# Substitutions in a minibinder against a Treponema flavoprotein

The binder covers a largely nonpolar surface on a flavoprotein from Treponema sp. Aromatic side chains and prolines, drawn from loops, a helix and neighboring strands, form a patch with lysines at its edges. Two helices of the 79-residue minibinder lie across it. All structures and binding effects described here are computed estimates, and none has been measured.

Target sequence: MKAFSAPERKTLKVILTDIENPSLSVSGDYRLYKKGMDVHSCTGCFGCWTKTPGKCLIKDDSARFAEDLGKCTELIIISRCVYGGVSPFVKKMQDRGLPSLLPFFLIRNKEMHHKKRYGNRFTLSALFYGKNITEDEKETAKTLIERNALNYDAISTEVRFFSDEKEIGELSL

Starting binder sequence: QRRRYLKRFAESIQKYSKYFSRGLLKRFFKALLDALYDENQDDPKFRKKYEKIEKMLNKSDFDVNEVAKRIRELIEEYA

This is the structural model for those sequences.
Amino acid sequence: MKAFSAPERKTLKVILTDIENPSLSVSGDYRLYKKGMDVHSCTGCFGCWTKTPGKCLIKDDSARFAEDLGKCTELIIISRCVYGGVSPFVKKMQDRGLPSLLPFFLIRNKEMHHKKRYGNRFTLSALFYGKNITEDEKETAKTLIERNALNYDAISTEVRFFSDEKEIGELSL
Amino acid sequence: QRRRYLKRFAESIQKYSKYFSRGLLKRFFKALLDALYDENQDDPKFRKKYEKIEKMLNKSDFDVNEVAKRIRELIEEYA
């Protein structure tokens, strides 16, 4: 009988990108949400809180995204930098994460935030790409991701900028 | 259960109301009303109470505390 060692902590990466055909090198288990999938905008109805807690009423390719956020150890956003923000598809997908929040609130870092439905905490990485990202856009993007991290109660954040999406394919994720 | 959960949401909206725009508060309150509507829409007493709250919410300066109170009462009676 082999001696029992402490089990390795299970990891799950959730990758959210506006690249339709990403060429990524990802180690371990992951879930990919990418542009081209059938994703409808959140309607702001809050049925995921009041009617079917934890589940959006819209059944499309993003329907499990909030549940995956409740399982993951890392969230990796790969987005074109659009005036220092994420692209429309990435924003649309982030909005579909609402079921991962509870309709209850707390104060964290002197600000009001939603309580989370799931107990996990994850790291947040944002990989922005674009040919001529300005310094002002980079600062705006870093501020955006810091705000995202506070809302997600993330363990840590990382923000990187690339001139070409192909450079992202050279990373080990 | 469902009643307690919905009342807790209504109480949370009221407690933290200063952190939300009035537009967002209106949407939160409407989501609570909608949660009760499907099962109770055929009850005339429910509809009268529901419609009164909707009229309050249509005012740009609606009283958050009064709306929250009326919604909690509606949840207690019908949820």

On the binder's first helix, Y5 hydrogen-bonds to the backbone of target W49, while F9 rests against target W49, T50 and P103. Binder Y16, Y19 and F20 together cover target F105, I107 and M112. On the second helix, L24, F28 and A31 surround target F46. Each design is made from, and compared with, the best sequence so far, called the baseline. Substitutions always refer to the binder.

## Design 1: Y16L

Y16L is predicted to diminish binding. Tyrosine at this first-helix position spans target F105 and I107, whereas leucine reaches only F105. The shorter side chain probably leaves part of this hydrophobic surface uncovered. The baseline is unchanged.

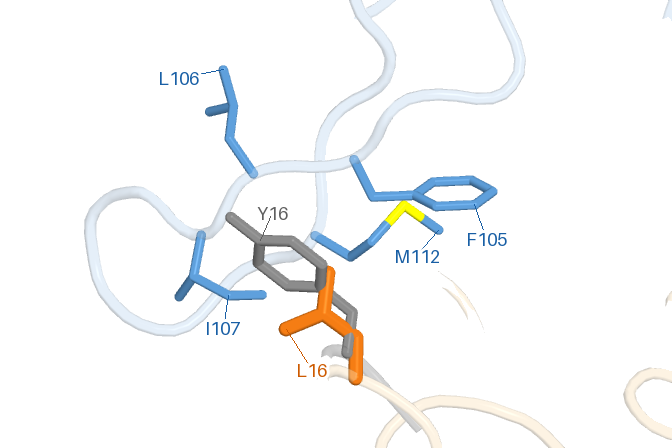
Y16L near target F105, L106, I107 and M112, with the old side chain in gray, the new one in orange and target residues in blue. Each close-up shows one of several predicted models, with close polar atoms joined by dashes; the discussion ignores those that don't recur across predictions.

## Design 2: R8L+A31T

R8L+A31T ranks far worse and is discarded. In the baseline, R8 on the first helix lies against target F104, and A31 on the second touches target F46. The new complex cannot be modelled reliably, so its contacts are unknown. Branched threonine may crowd a space suited to alanine, but either substitution could be responsible.

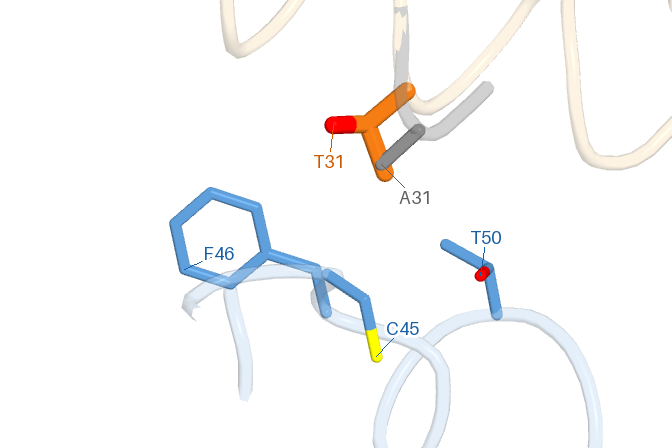
A31T beside target C45, F46 and T50.

## Design 3: R8Y

With R8Y, predicted affinity is lower. Tyrosine keeps the contact with target F104 and removes a positive charge from the vicinity of target K115. Both features look helpful, so the contacts do not explain the decline. R8 stays.

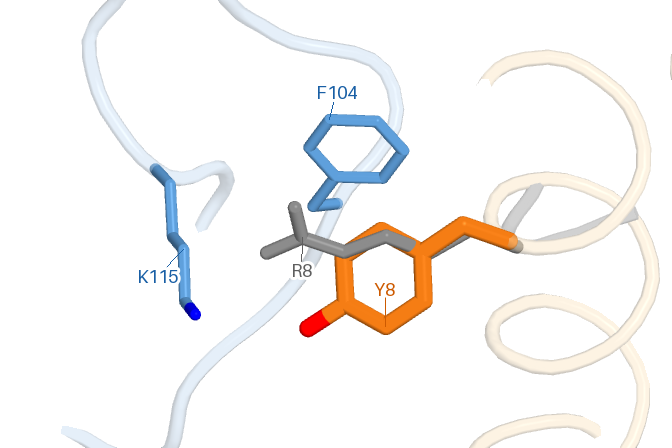
R8Y with target F104 and K115.

## Design 4: Y19K

Y19K is inferior by the score. Y19, at the end of the first helix, lies on target I107 and M112; lysine retains only M112. A flexible, charged chain is plausibly a poorer cover for these nonpolar residues than a ring, and tyrosine is retained.

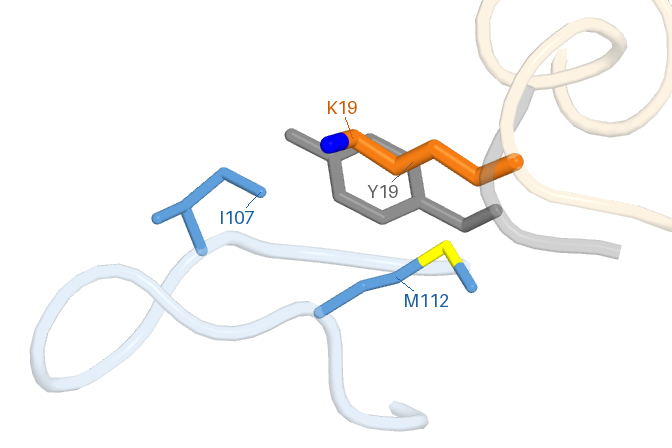
Y19K beside target I107 and M112.

## Design 5: R8Q+Y19W

The pair R8Q+Y19W is computed to be unfavorable. Glutamine still touches target F104, without the like-charge approach to K115, and tryptophan still covers target I107 and M112. Keeping the same partners does not guarantee an equally good fit, although the cost cannot be assigned to either substitution. Neither is kept.

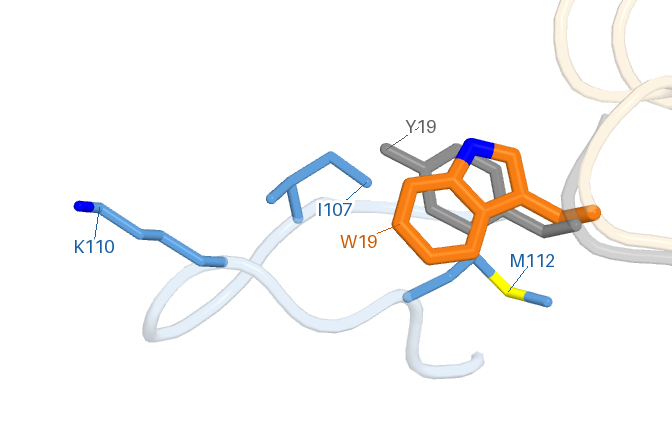
Y19W among target I107, K110 and M112.

## Design 6: F9Y+Y19D

F9Y+Y19D is predicted to diminish binding sharply, and the baseline stands. No dependable binding geometry emerges. F9Y adds a hydroxyl to a ring lodged against target W49, T50 and P103, while Y19D places a short, charged side chain where a ring covered target I107 and M112. Either could upset nonpolar packing.

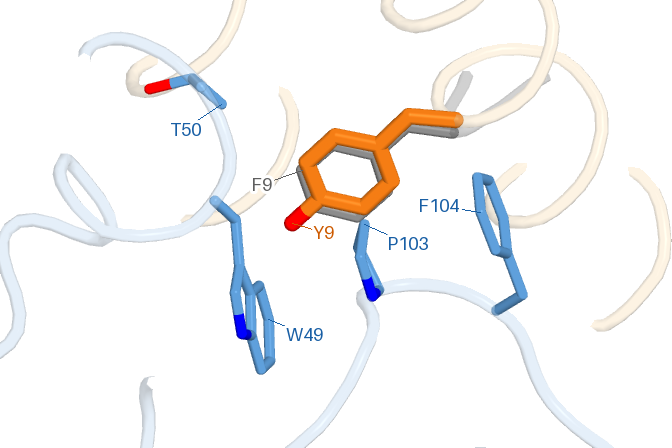
F9Y with target W49, T50, P103 and F104.

## Design 7: L25I

L25I ranks better and becomes the baseline. Neither leucine nor isoleucine at this second-helix position makes persistent contact with the target. The interface therefore offers no explanation, though a change in the binder's internal packing is possible.

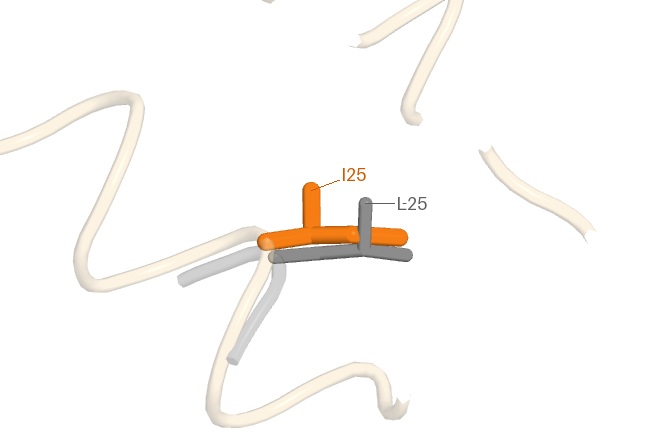
L25I, with no target residue near enough to be drawn.

## Design 8: F9I+F20I

F9I+F20I is predicted to boost binding. I9 gives up target W49 and T50, keeps P103 and gains F104. Nearby, binder Y5 loses its packing against W49 and P103. In the loop between the helices, I20 touches target F105 and M112, just as phenylalanine did.

Smaller hydrophobic side chains may let the helices settle more comfortably, even though some contacts disappear. Their separate contributions are unknown, and both enter the baseline.

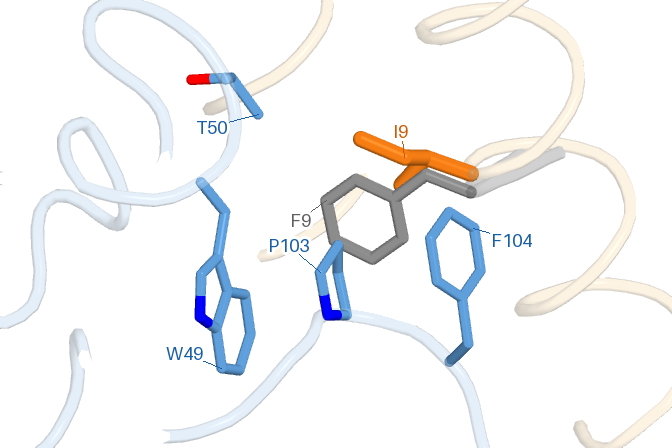
F9I with target W49, T50, P103 and F104.

## Design 9: L32H

Predicted affinity is much lower with L32H. Both side chains only graze target T50 from the second helix, so direct contacts do not account for the loss. Leucine may support the binder's hydrophobic core in a way that the more polar histidine cannot. L32 remains.

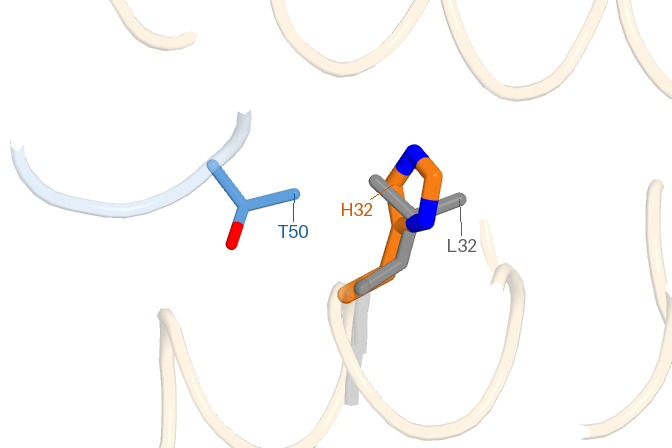
L32H near target T50.

## Design 10: A35E

A35E ranks worse and is set aside. Alanine on the second helix sits against target T50. Glutamate keeps that contact, reaches target K51 and forms a salt bridge with it. An added ion pair need not be a net gain: binder D38 already pairs with K51 in the baseline, and shielding a carboxylate from water may cost more than the new bridge returns.

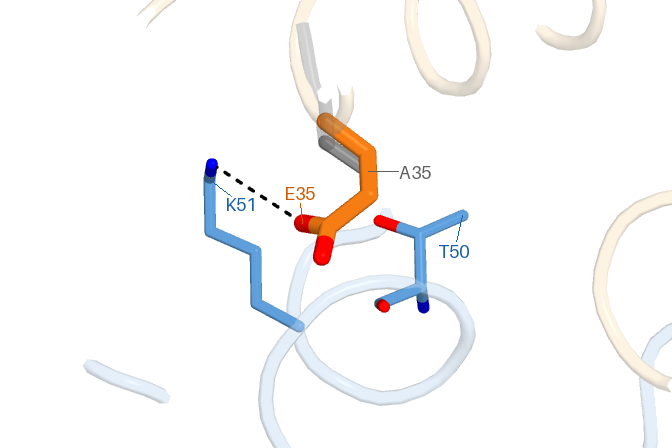
A35E beside target T50 and K51.

## Design 11: R8P+D38M

R8P+D38M is computed to be strongly unfavorable. Proline still touches target F104, but methionine at loop position 38 loses the salt bridge to target K51 and finds no lasting partner. Binder Y5 shifts from target F104 to T50 and loses its hydrogen bond to the W49 backbone, while binder S12 meets F104.

Proline lacks the amide hydrogen needed for regular helical bonding and may distort the first helix. That effect cannot be separated from the lost salt bridge. Both substitutions are dropped.

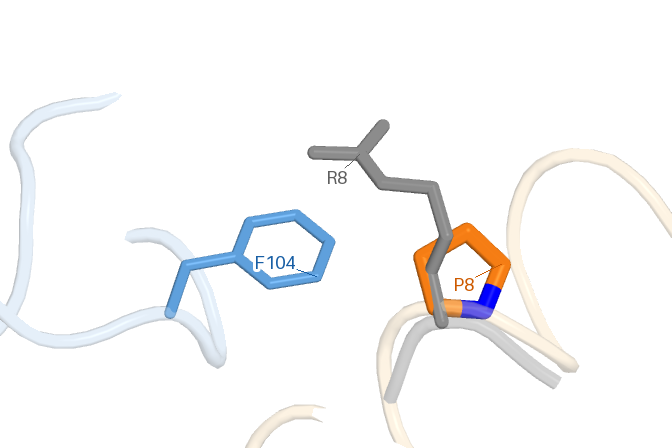
R8P against target F104.

## Design 12: Y16L

On the present baseline, Y16L is markedly inferior by the score. Tyrosine here touches target F105, I107 and M112, and leucine again fails to reach I107. Binder I20 also loses its contacts with F105 and M112. This wider disruption may explain why the penalty exceeds that in design 1. Y16 is kept.

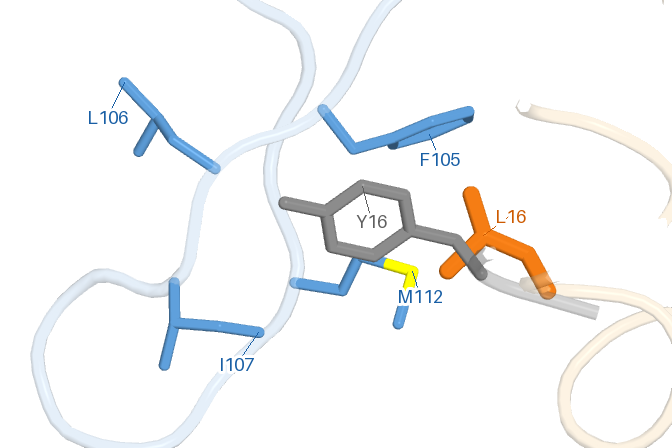
Y16L with target F105, L106, I107 and M112.

## Design 13: L24Y

L24Y raises predicted affinity and becomes the baseline. Leucine, early in the second helix, touches only target F46. Tyrosine keeps that contact and extends to target H114, both packing against it and forming a hydrogen bond. A ring with a polar tip seems well suited to this pairing of phenylalanine and histidine.

The surroundings also adjust. Binder F28 gains target P103 and H114, binder I13 meets target F105, and binder Y16 no longer touches target I107.

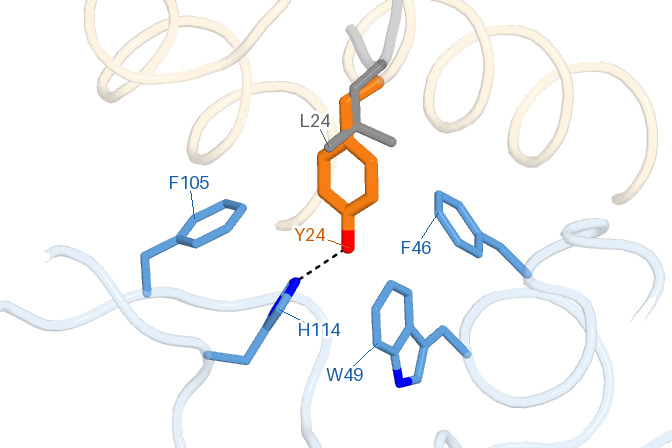
L24Y among target F46, W49, F105 and H114.

## Design 14: F28M

F28M leaves predicted binding essentially unchanged. From the middle of the second helix, methionine preserves the contacts with target F46, W49, P103 and F105, losing only H114. Elsewhere, binder Y16 trades target M112 for L106 and I107, binder Y19 reaches I107, and binder I13 leaves F105. A flexible hydrophobic chain apparently serves about as well as the ring. With no gain, F28 stays.

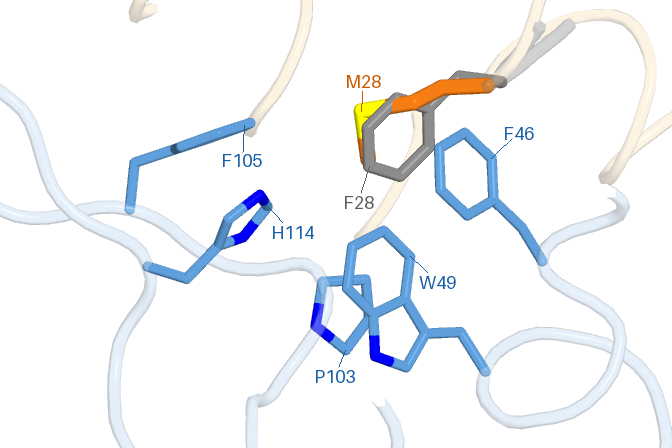
F28M surrounded by target F46, W49, P103, F105 and H114.

## Design 15: R8M

R8M ranks level with the baseline and is not adopted. Methionine lies against target F104 as arginine does. Its tolerance suggests that a long, flexible chain matters more here than charge, although the unfavorable R8Y was tried on a different baseline.

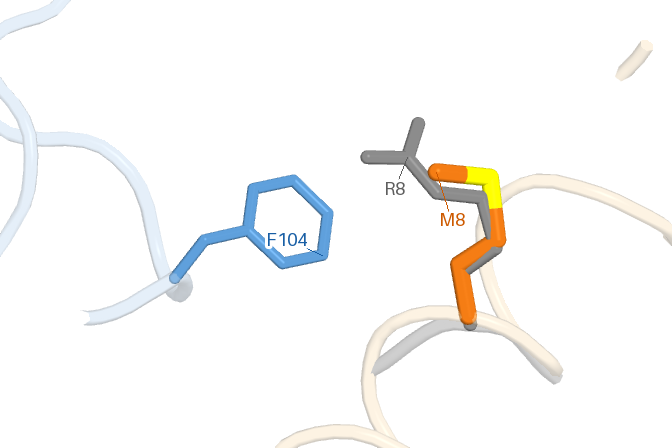
R8M against target F104.

## Design 16: Y16L

This time, Y16L is computed to be about neutral. Both side chains touch target F105 and M112. Binder Y24 gains target F105, while binder R8 moves close to the like-charged target K115.

In designs 1 and 12, leucine forfeited a contact with I107, which tyrosine in this baseline already lacks. That difference may explain how the same substitution can be costly in one background and tolerated in another. The baseline keeps Y16.

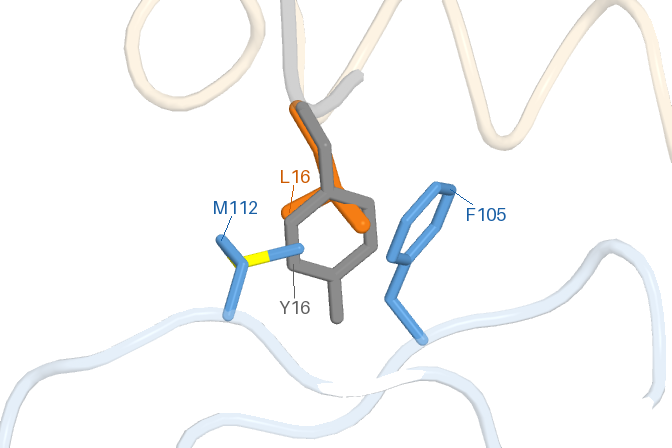
Y16L beside target F105 and M112.

## The final design

Design 13 is the best overall, carrying F9I+F20I+L24Y+L25I. It ranks far better than the starting binder, and its interface is predicted with confidence.

Final binder sequence: QRRRYLKRIAESIQKYSKYISRGYIKRFFKALLDALYDENQDDPKFRKKYEKIEKMLNKSDFDVNEVAKRIRELIEEYA

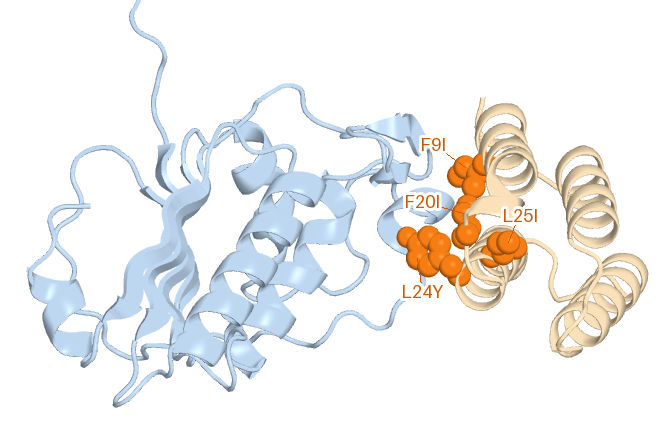
The whole final complex, with the target in pale blue, the binder in pale orange and side chains that differ from the start as orange spheres.

## What this target wants from a binder

The predictions favor close hydrophobic coverage of target F46, W49, P103, F104, F105 and M112. Binder position 28 lies at the center and accepts phenylalanine or methionine. Isoleucines at 9 and 20 are favored as a pair, with I13 adding contact to target F105. Tyrosine is the safest choice at 16 and 19, and arginine or methionine suits position 8.

Specific polar contacts border this patch. Binder Y24 bonds to target H114, the clearest gain traceable to a single interface substitution. Binder Y5 and R27 bond to the backbones of target W49 and G44, respectively, and binder D34 pairs with target K51. Small alanines at 31 and 35 fit against target F46 and T50. With little or no target contact, the predictions also prefer isoleucine at 25 and leucine at 32.

They disfavor lysine at 19, histidine at 32, tyrosine at 8 and glutamate at 35, despite its salt bridge. Proline in the first helix is suspect, though it was tried only in combination. Shortening Y16 is best avoided whenever its ring reaches target I107.